Side-chain replacements in a minibinder against an MD-2-related lipid-recognition protein

A phenylalanine on a β-strand is the most distinctive residue of this site on the target, an MD-2-related lipid-recognition domain-containing protein from a viral metagenome. The binder has 76 residues. All structures and binding changes described here are computed, and none is measured.

Target sequence: MIPALFFLFITSCYAYPTTVPNHTLSGTTVCSSASALAKNLIVTLSTDTPTKGENVSTIFDFDLDVPITGGTAYYSATLNGFPYSSRAPLCDETLKSGDPCPLLVGHHHQVSTSENTVSGKLVVKITWNDPSGAEILCTQITTKTA

Starting binder sequence: SPLMDELKRKAREYAYDKEKAKAFKKELEDMLKELRKQAKDNPDDEELQALIKLVEQIISFLTMALPGGRGPFSHN

Structure prediction before any mutation:
Amino acid sequence: MIPALFFLFITSCYAYPTTVPNHTLSGTTVCSSASALAKNLIVTLSTDTPTKGENVSTIFDFDLDVPITGGTAYYSATLNGFPYSSRAPLCDETLKSGDPCPLLVGHHHQVSTSENTVSGKLVVKITWNDPSGAEILCTQITTKTA
Amino acid sequence: SPLMDELKRKAREYAYDKEKAKAFKKELEDMLKELRKQAKDNPDDEELQALIKLVEQIISFLTMALPGGRGPFSHN
């Protein structure tokens, strides 16, 4: 079994230009604790109501005060009430989002794009931990398809 | 219904076994075609409609669990 879930980058929502259509904070929740290593986390979706076959982009924007050299991404998903969980090496996920490890101090913008191949209500909780088990971030993403 | 409970149980169990998930998805796709034919003849059968909805939901769930089929978080 290969746990393979992506996570994603965000355009900063406090500076939303009027010319950035199709990106929304709707369908996202930040669940990070106050001690989480990623600060000021903003998660945006290109849509929270994708059609089947539509590409969906998920965007993570956050700040680091310490570098991240590794860790694990955990995915806990429910589709139409059916749970599925997986995990992947964090640096594999960040590489696919265009932000390879090590994640240096400063601002990070990560974008993951994939095709929506499912129907129904999808809820995914994404948690990143560093190698010591410290929380990097926590977010929950909800999409509904027709 | 005992059939619906069994389908839910299989969905949850087989999601982590790629060969069983693939086979069960195929079985459900065939079942769905037959159920839709029956629904045309029985448009007011609420139990039949609930079963069709469940089968559709499980097919989508197994699609997410199989490689290359996970909604916006799919990854290969």

In the starting complex, that phenylalanine, target F82, is surrounded by K8, A11 and R12 from the binder's first helix and L54, I58 and F61 from its third. Nearby, target Y84 meets binder A15, Y16, F61 and A65. The binder's C-terminal loop lays P72 and F73 against hydrophobic strand residues of the target. Each round makes one replacement in the best design so far, initially the starting binder.

Round 1. For binding to the target, K8I is predicted to be detrimental. Isoleucine still touches target F82 from the first helix, as lysine does, but binder R12 and L54 lose contact with the ring. A new backbone hydrogen bond from binder N76 to target K96 does not compensate. A β-branched side chain may fit around F82 less well than lysine's flexible methylene chain.

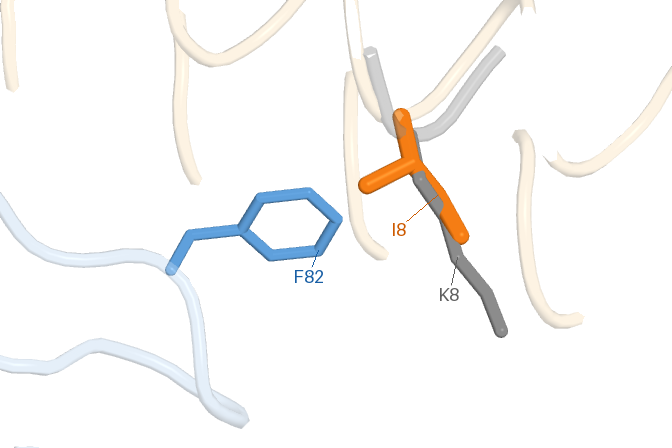
Close-up of K8I beside target F82, with the old side chain in gray, the new one in orange and target residues in blue. These views use one predicted model apiece and draw its polar contacts as dashes; the text follows the consensus of the predictions, so the two can differ.

Round 2. For the R70K variant, the predicted affinity holds steady. The arginine, in the C-terminal loop, only grazes target E115 and T117, while the lysine grazes target F7 in a shifted pose. Binder P67 gains contact with target M1, P72 loses target L122, and F73 loses target V124 and I141. The rearrangement brings no net benefit, and arginine stays.

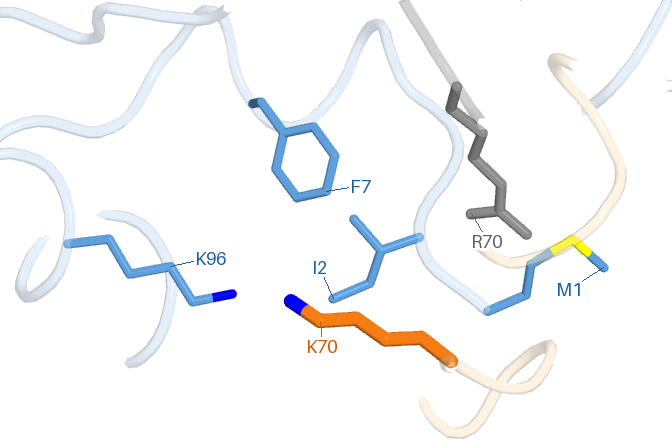
Close-up of R70K, with the old binder laid onto the new pose and target M1, I2, F7 and K96 drawn.

Round 3. Variant S60M has sharply decreased predicted affinity relative to the best design so far. The serine, in the third helix, hydrogen-bonds to the backbone of target S119. Methionine has no hydroxyl and needs more room, either of which could explain why the variant cannot be placed reliably on the target.

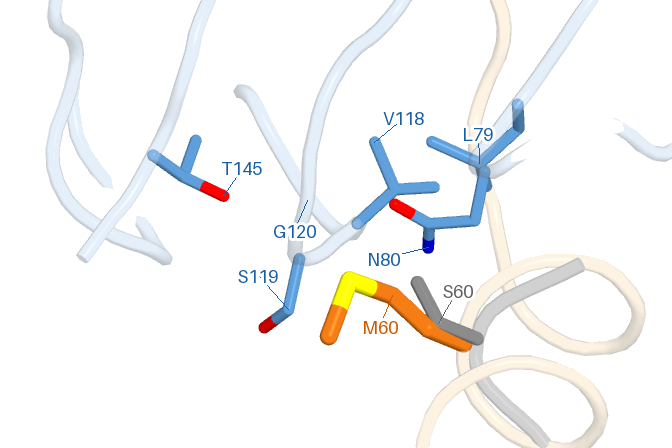
Close-up of S60M, with the variant laid onto the earlier pose and target L79, N80, V118, S119, G120 and T145 drawn.

Round 4. The binder with L54Y is a much weaker predicted hit than the best design so far. Leucine forms part of the third helix's wall around target F82, and with tyrosine no dependable binding arrangement emerges. A larger, rigid ring probably crowds this enclosure.

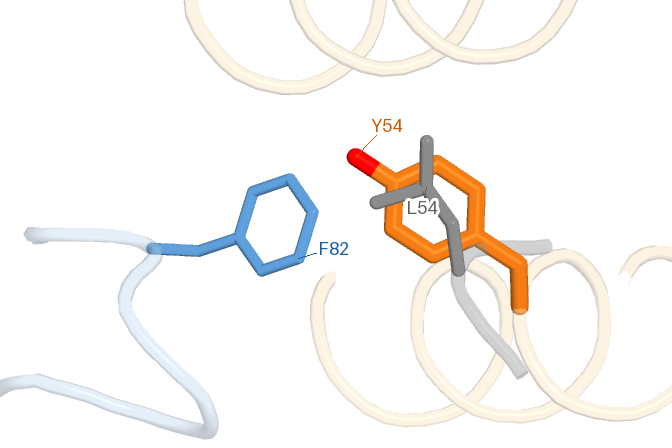
Close-up of L54Y beside target F82.

Round 5. With Q57D, predicted affinity improves over the best design so far. Both glutamine and aspartate rest against N80, in a target loop just before F82. The shorter, negatively charged side chain may suit this polar edge, but the contacts are unchanged and do not explain the gain. Q57D is carried forward.

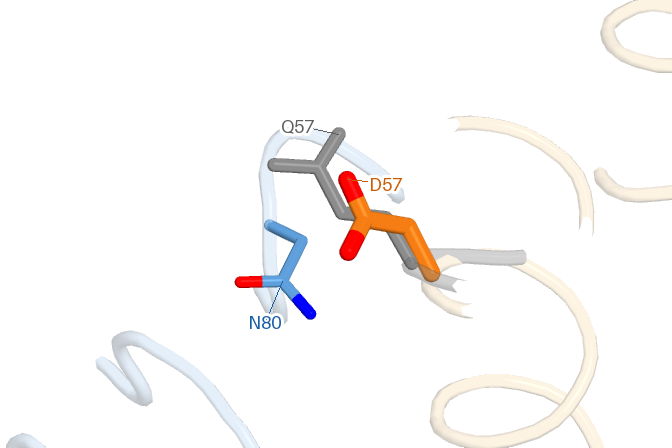
Close-up of Q57D beside target N80.

Round 6. For binding to the target, S60I is predicted to be strongly detrimental. The hydroxyl that bonds to the target S119 backbone is again removed, and the placement of the binder becomes uncertain. Since branched isoleucine fares like unbranched methionine, the position seems to need a small polar residue, although size and hydrogen bonding are not tested separately.

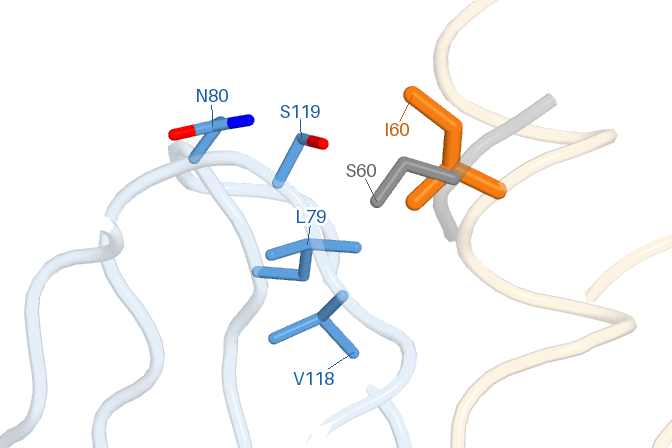
Close-up of S60I with target L79, N80, V118 and S119.

Round 7. For the F61V variant, the predicted affinity declines steeply. From the third helix, the phenylalanine spans target L79, F82, P83 and Y84, linking the patches around the two target rings. Valine is probably too short to cover this surface, and no reliable complex is obtained.

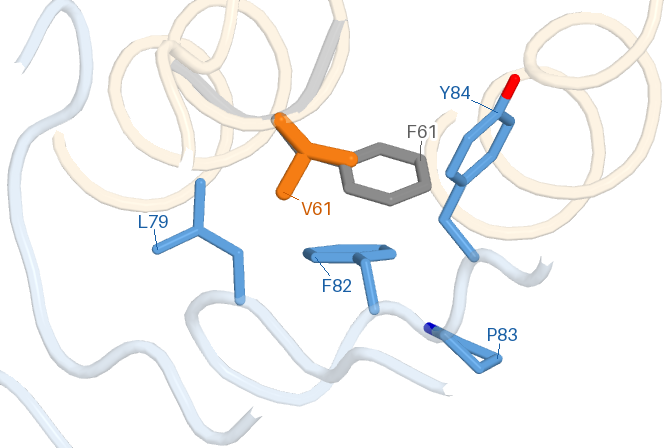
Close-up of F61V, with the variant laid onto the earlier pose and target L79, F82, P83 and Y84 drawn.

Round 8. Variant S74K roughly matches the best design so far in predicted affinity. This loop serine lies at the margin of target S114, and lysine only brushes target Y84 and E93. The added positive charge forms no steady salt bridge with E93, consistent with a peripheral position. Serine is kept.

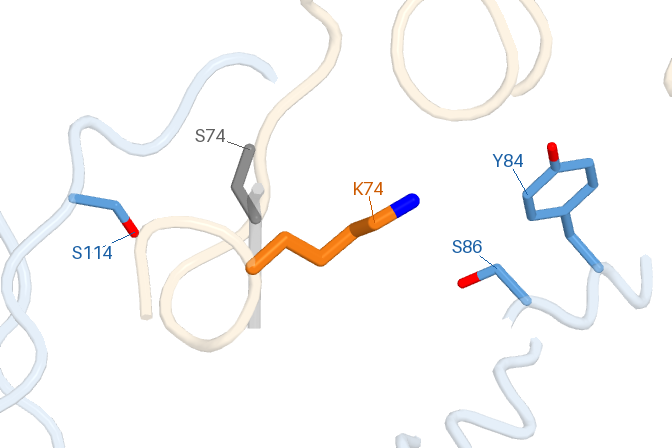
Close-up of S74K with target Y84, S86 and S114.

Round 9. The binder with Y16F is predicted to be a far weaker hit than the best design so far. The tyrosine, in the first helix, lies against target Y84 and hydrogen-bonds to the backbone of target S85. Phenylalanine lacks only the hydroxyl, yet keeps no persistent contact with the target. The hydrogen bond therefore appears to hold the ring in its packing position.

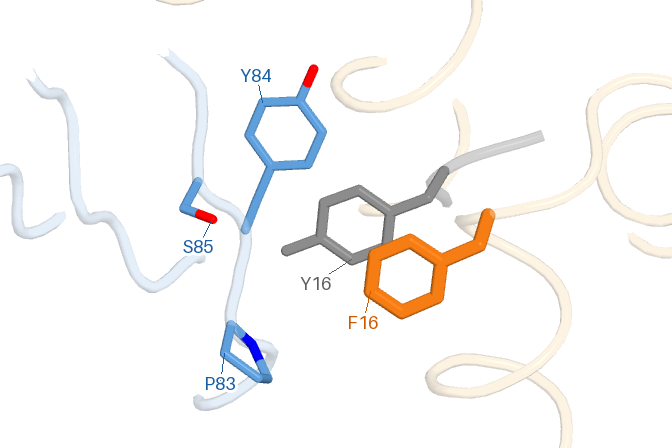
Close-up of Y16F with target P83, Y84 and S85.

Round 10. With L54F, predicted affinity is greatly diminished versus the best design so far. The new ring still touches target F82, as leucine does, but binder R12 no longer reaches it. Together with L54Y, this suggests that aromatic bulk itself is the difficulty, with or without a hydroxyl.

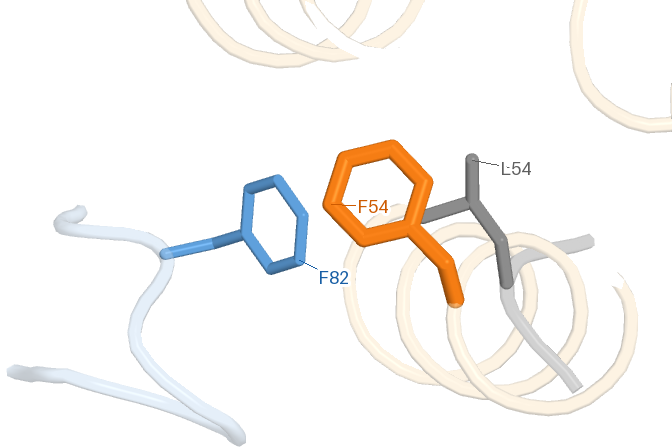
Close-up of L54F beside target F82.

Round 11. For binding to the target, R70T is predicted to be neutral. In the design carrying D57, the backbone of R70 hydrogen-bonds to target T117. With threonine the pose shifts, leaving only glancing contacts with target E115, N116, T117, V118 and L122. Neither a long basic side chain nor a short polar one shows an advantage at this stage, and arginine remains.

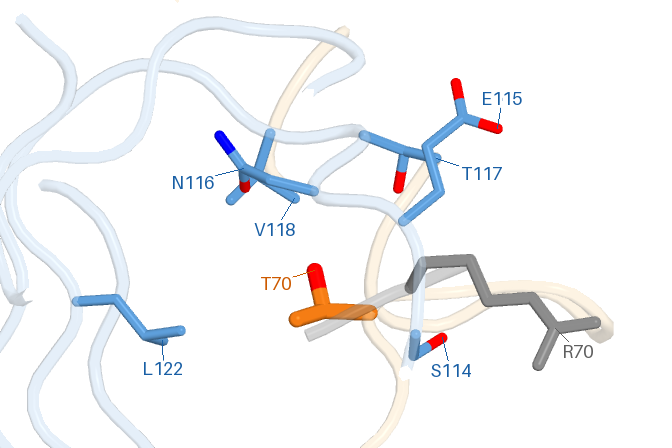
Close-up of R70T with target S114, E115, N116, T117, V118 and L122.

Round 12. For the F61L variant, the predicted affinity falls sharply. Leucine is closer than valine to phenylalanine in size, but the variant likewise has no well-defined position on the target. Hydrophobicity alone seems insufficient where a flat ring covers target L79, F82, P83 and Y84.

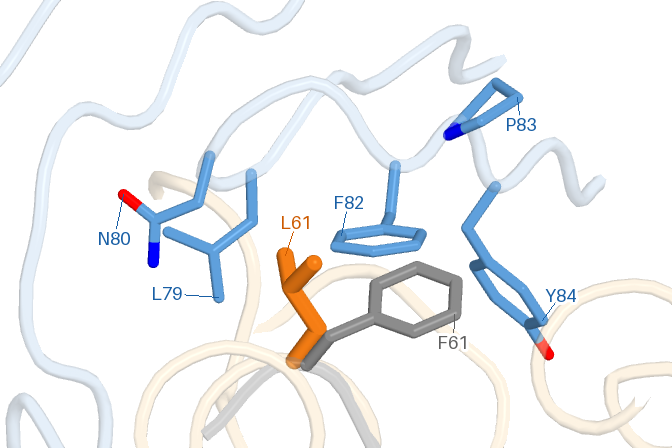
Close-up of F61L, with the variant laid onto the earlier pose and target L79, N80, F82, P83 and Y84 drawn.

Round 13. Variant K8W shows a large decrease in predicted affinity relative to the best design so far. Lysine borders target F82, whereas the tryptophan variant yields no trustworthy pose. As with K8I, a less adaptable side chain may disturb the packing around F82, here more severely because of the indole's bulk. A role for the lost charge cannot be excluded.

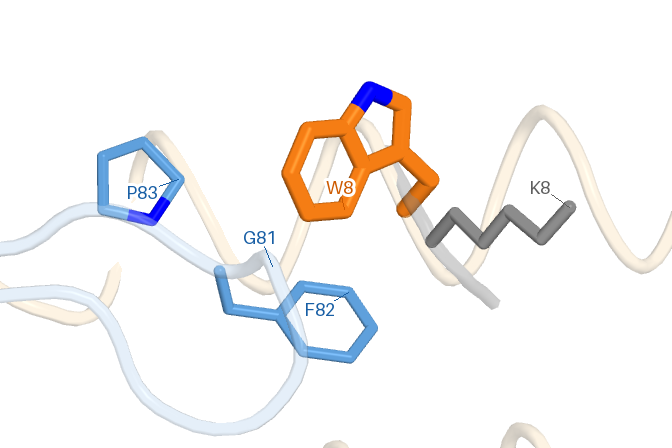
Close-up of K8W with target G81, F82 and P83.

Round 14. The binder with A65V is a stronger predicted hit than the best design so far. Valine keeps alanine's contact with target Y84 from the third helix, and its extra methyl groups plausibly fill spare room against the ring. Elsewhere, binder S60 gains packing against target S119, and binder F73 reaches target T143, so a subtle reseating may also contribute. A65V is carried forward with Q57D.

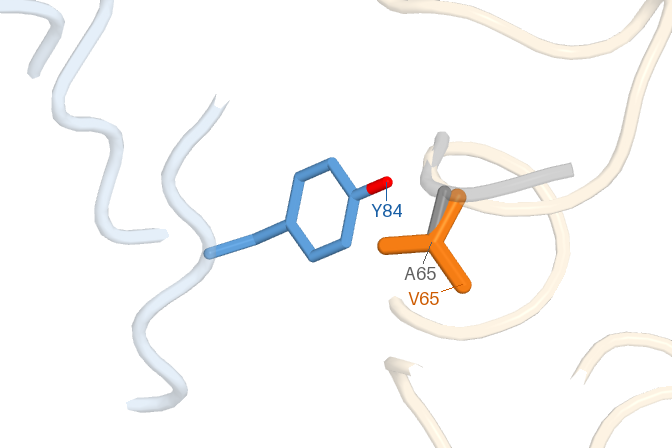
Close-up of A65V beside target Y84.

Round 15. With P67E, predicted affinity rises above that of the best design so far. Proline, at the end of the third helix, has no lasting target contact, whereas glutamate lies against target T117 and hydrogen-bonds to it. Binder A15 regains contact with target Y84, and binder R70 now rests on target Y75 and forms a salt bridge with target E93. Binder P72 gives up a backbone hydrogen bond to target S114 and its contact with target L122. The gain may reflect both the new bond and a loop that settles differently without proline's constraint. P67E joins Q57D+A65V.

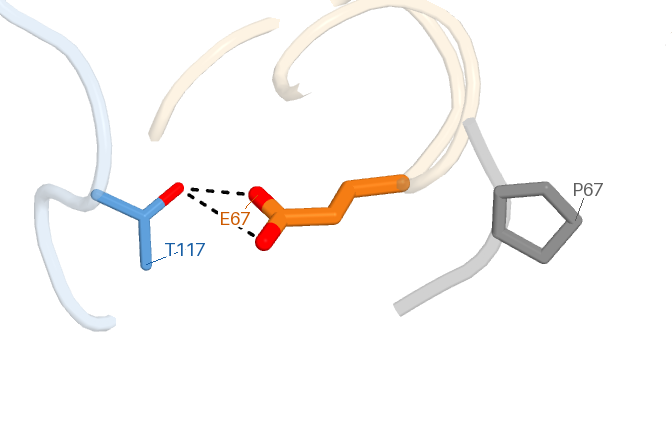
Close-up of P67E beside target T117.

Round 16. For binding to the target, F61M is predicted to be detrimental. Methionine retains target F82 but loses L79, P83 and Y84, and a new contact between binder M64 and target L122 does not make up the difference. The decline is milder than with valine or leucine, though in a different background. Methionine's length may replace part of the ring's reach without supplying its breadth.

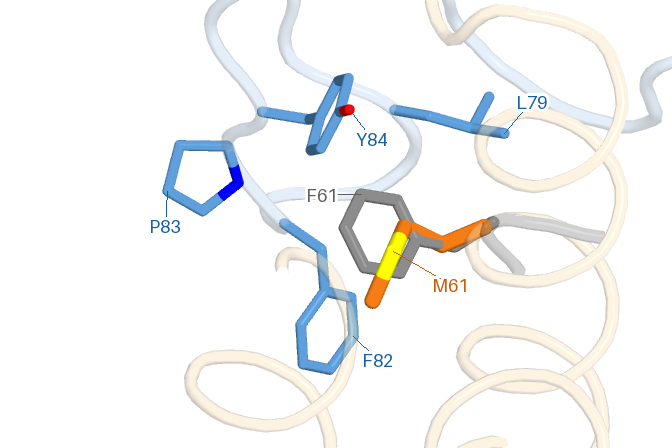
Close-up of F61M with target L79, F82, P83 and Y84.

Round 17. For the H75M variant, the predicted affinity is essentially unchanged. Near the C terminus, histidine lies against target K96 and S112 and makes a backbone hydrogen bond to target S97. Methionine trades these for a backbone hydrogen bond to S112. The imidazole appears dispensable, but its removal offers no gain, so histidine stays.

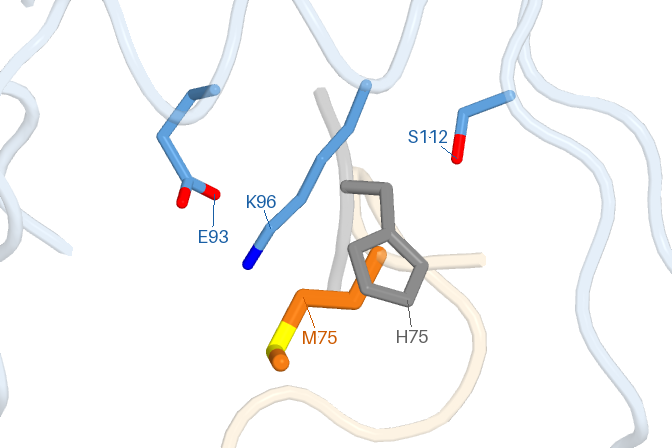
Close-up of H75M with target E93, K96 and S112.

Round 18. Variant F61P has far lower predicted affinity than the best design so far, and its binding mode is unresolved. Proline removes the aromatic surface that covers target L79, F82, P83 and Y84. It also lacks the backbone NH needed within a helix, so distortion of the third helix may add to the loss.

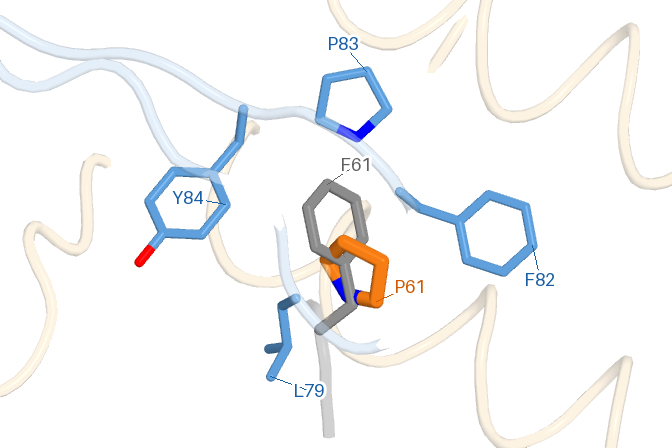
Close-up of F61P with target L79, F82, P83 and Y84.

Round 19. The binder with G68S is predicted to be a comparable hit to the best design so far. Glycine, just beyond the third helix, only skims target Y84 and S86, and serine has no consistent target partner. The loop apparently accommodates a small side chain here without using it, and glycine is retained.

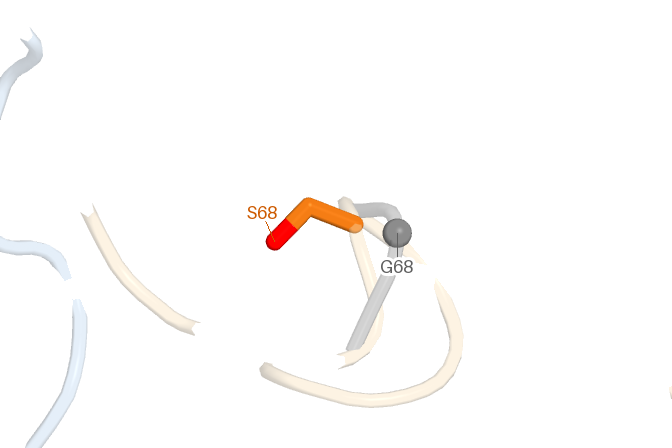
Close-up of G68S, with no target residue near enough to be drawn.

The best design overall is Q57D+A65V+P67E. Its interface is modelled with confidence, and its predicted binding is far better than that of the starting binder.

Final binder sequence: SPLMDELKRKAREYAYDKEKAKAFKKELEDMLKELRKQAKDNPDDEELQALIKLVEDIISFLTMVLEGGRGPFSHN

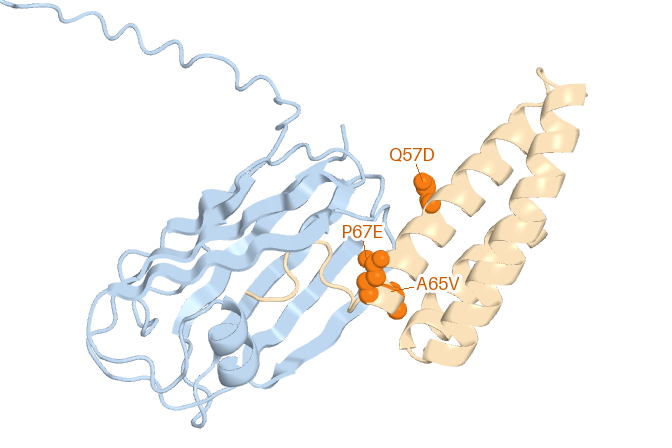
The whole final complex, with the target in pale blue, the binder in pale orange and side chains that differ from the start as orange spheres.

The predictions favor a close-fitting enclosure for target F82, built from binder K8, A11, R12, L54, I58 and F61. Within it they prefer flexible lysine at 8, leucine at 54 and phenylalanine at 61, whose ring also reaches target Y84. Beside Y84, valine suits position 65 better than alanine. The favored polar residues are tyrosine at 16 and serine at 60, which bond to the target backbone at S85 and S119, along with aspartate at 57 beside target N80 and glutamate at 67 for target T117.

In the loop, binder P72 touches target V56, S114 and N116, and binder F73 meets target L45, L122, V124, I141 and T143, although neither position is varied. Positions 68, 70, 74 and 75 tolerate the replacements tried, but R70 is tested only before it acquires its salt bridge to target E93. The predictions disfavor isoleucine or tryptophan at 8, aromatic rings at 54, larger hydrophobic residues at 60, loss of the hydroxyl at 16, and every non-aromatic residue tried at 61.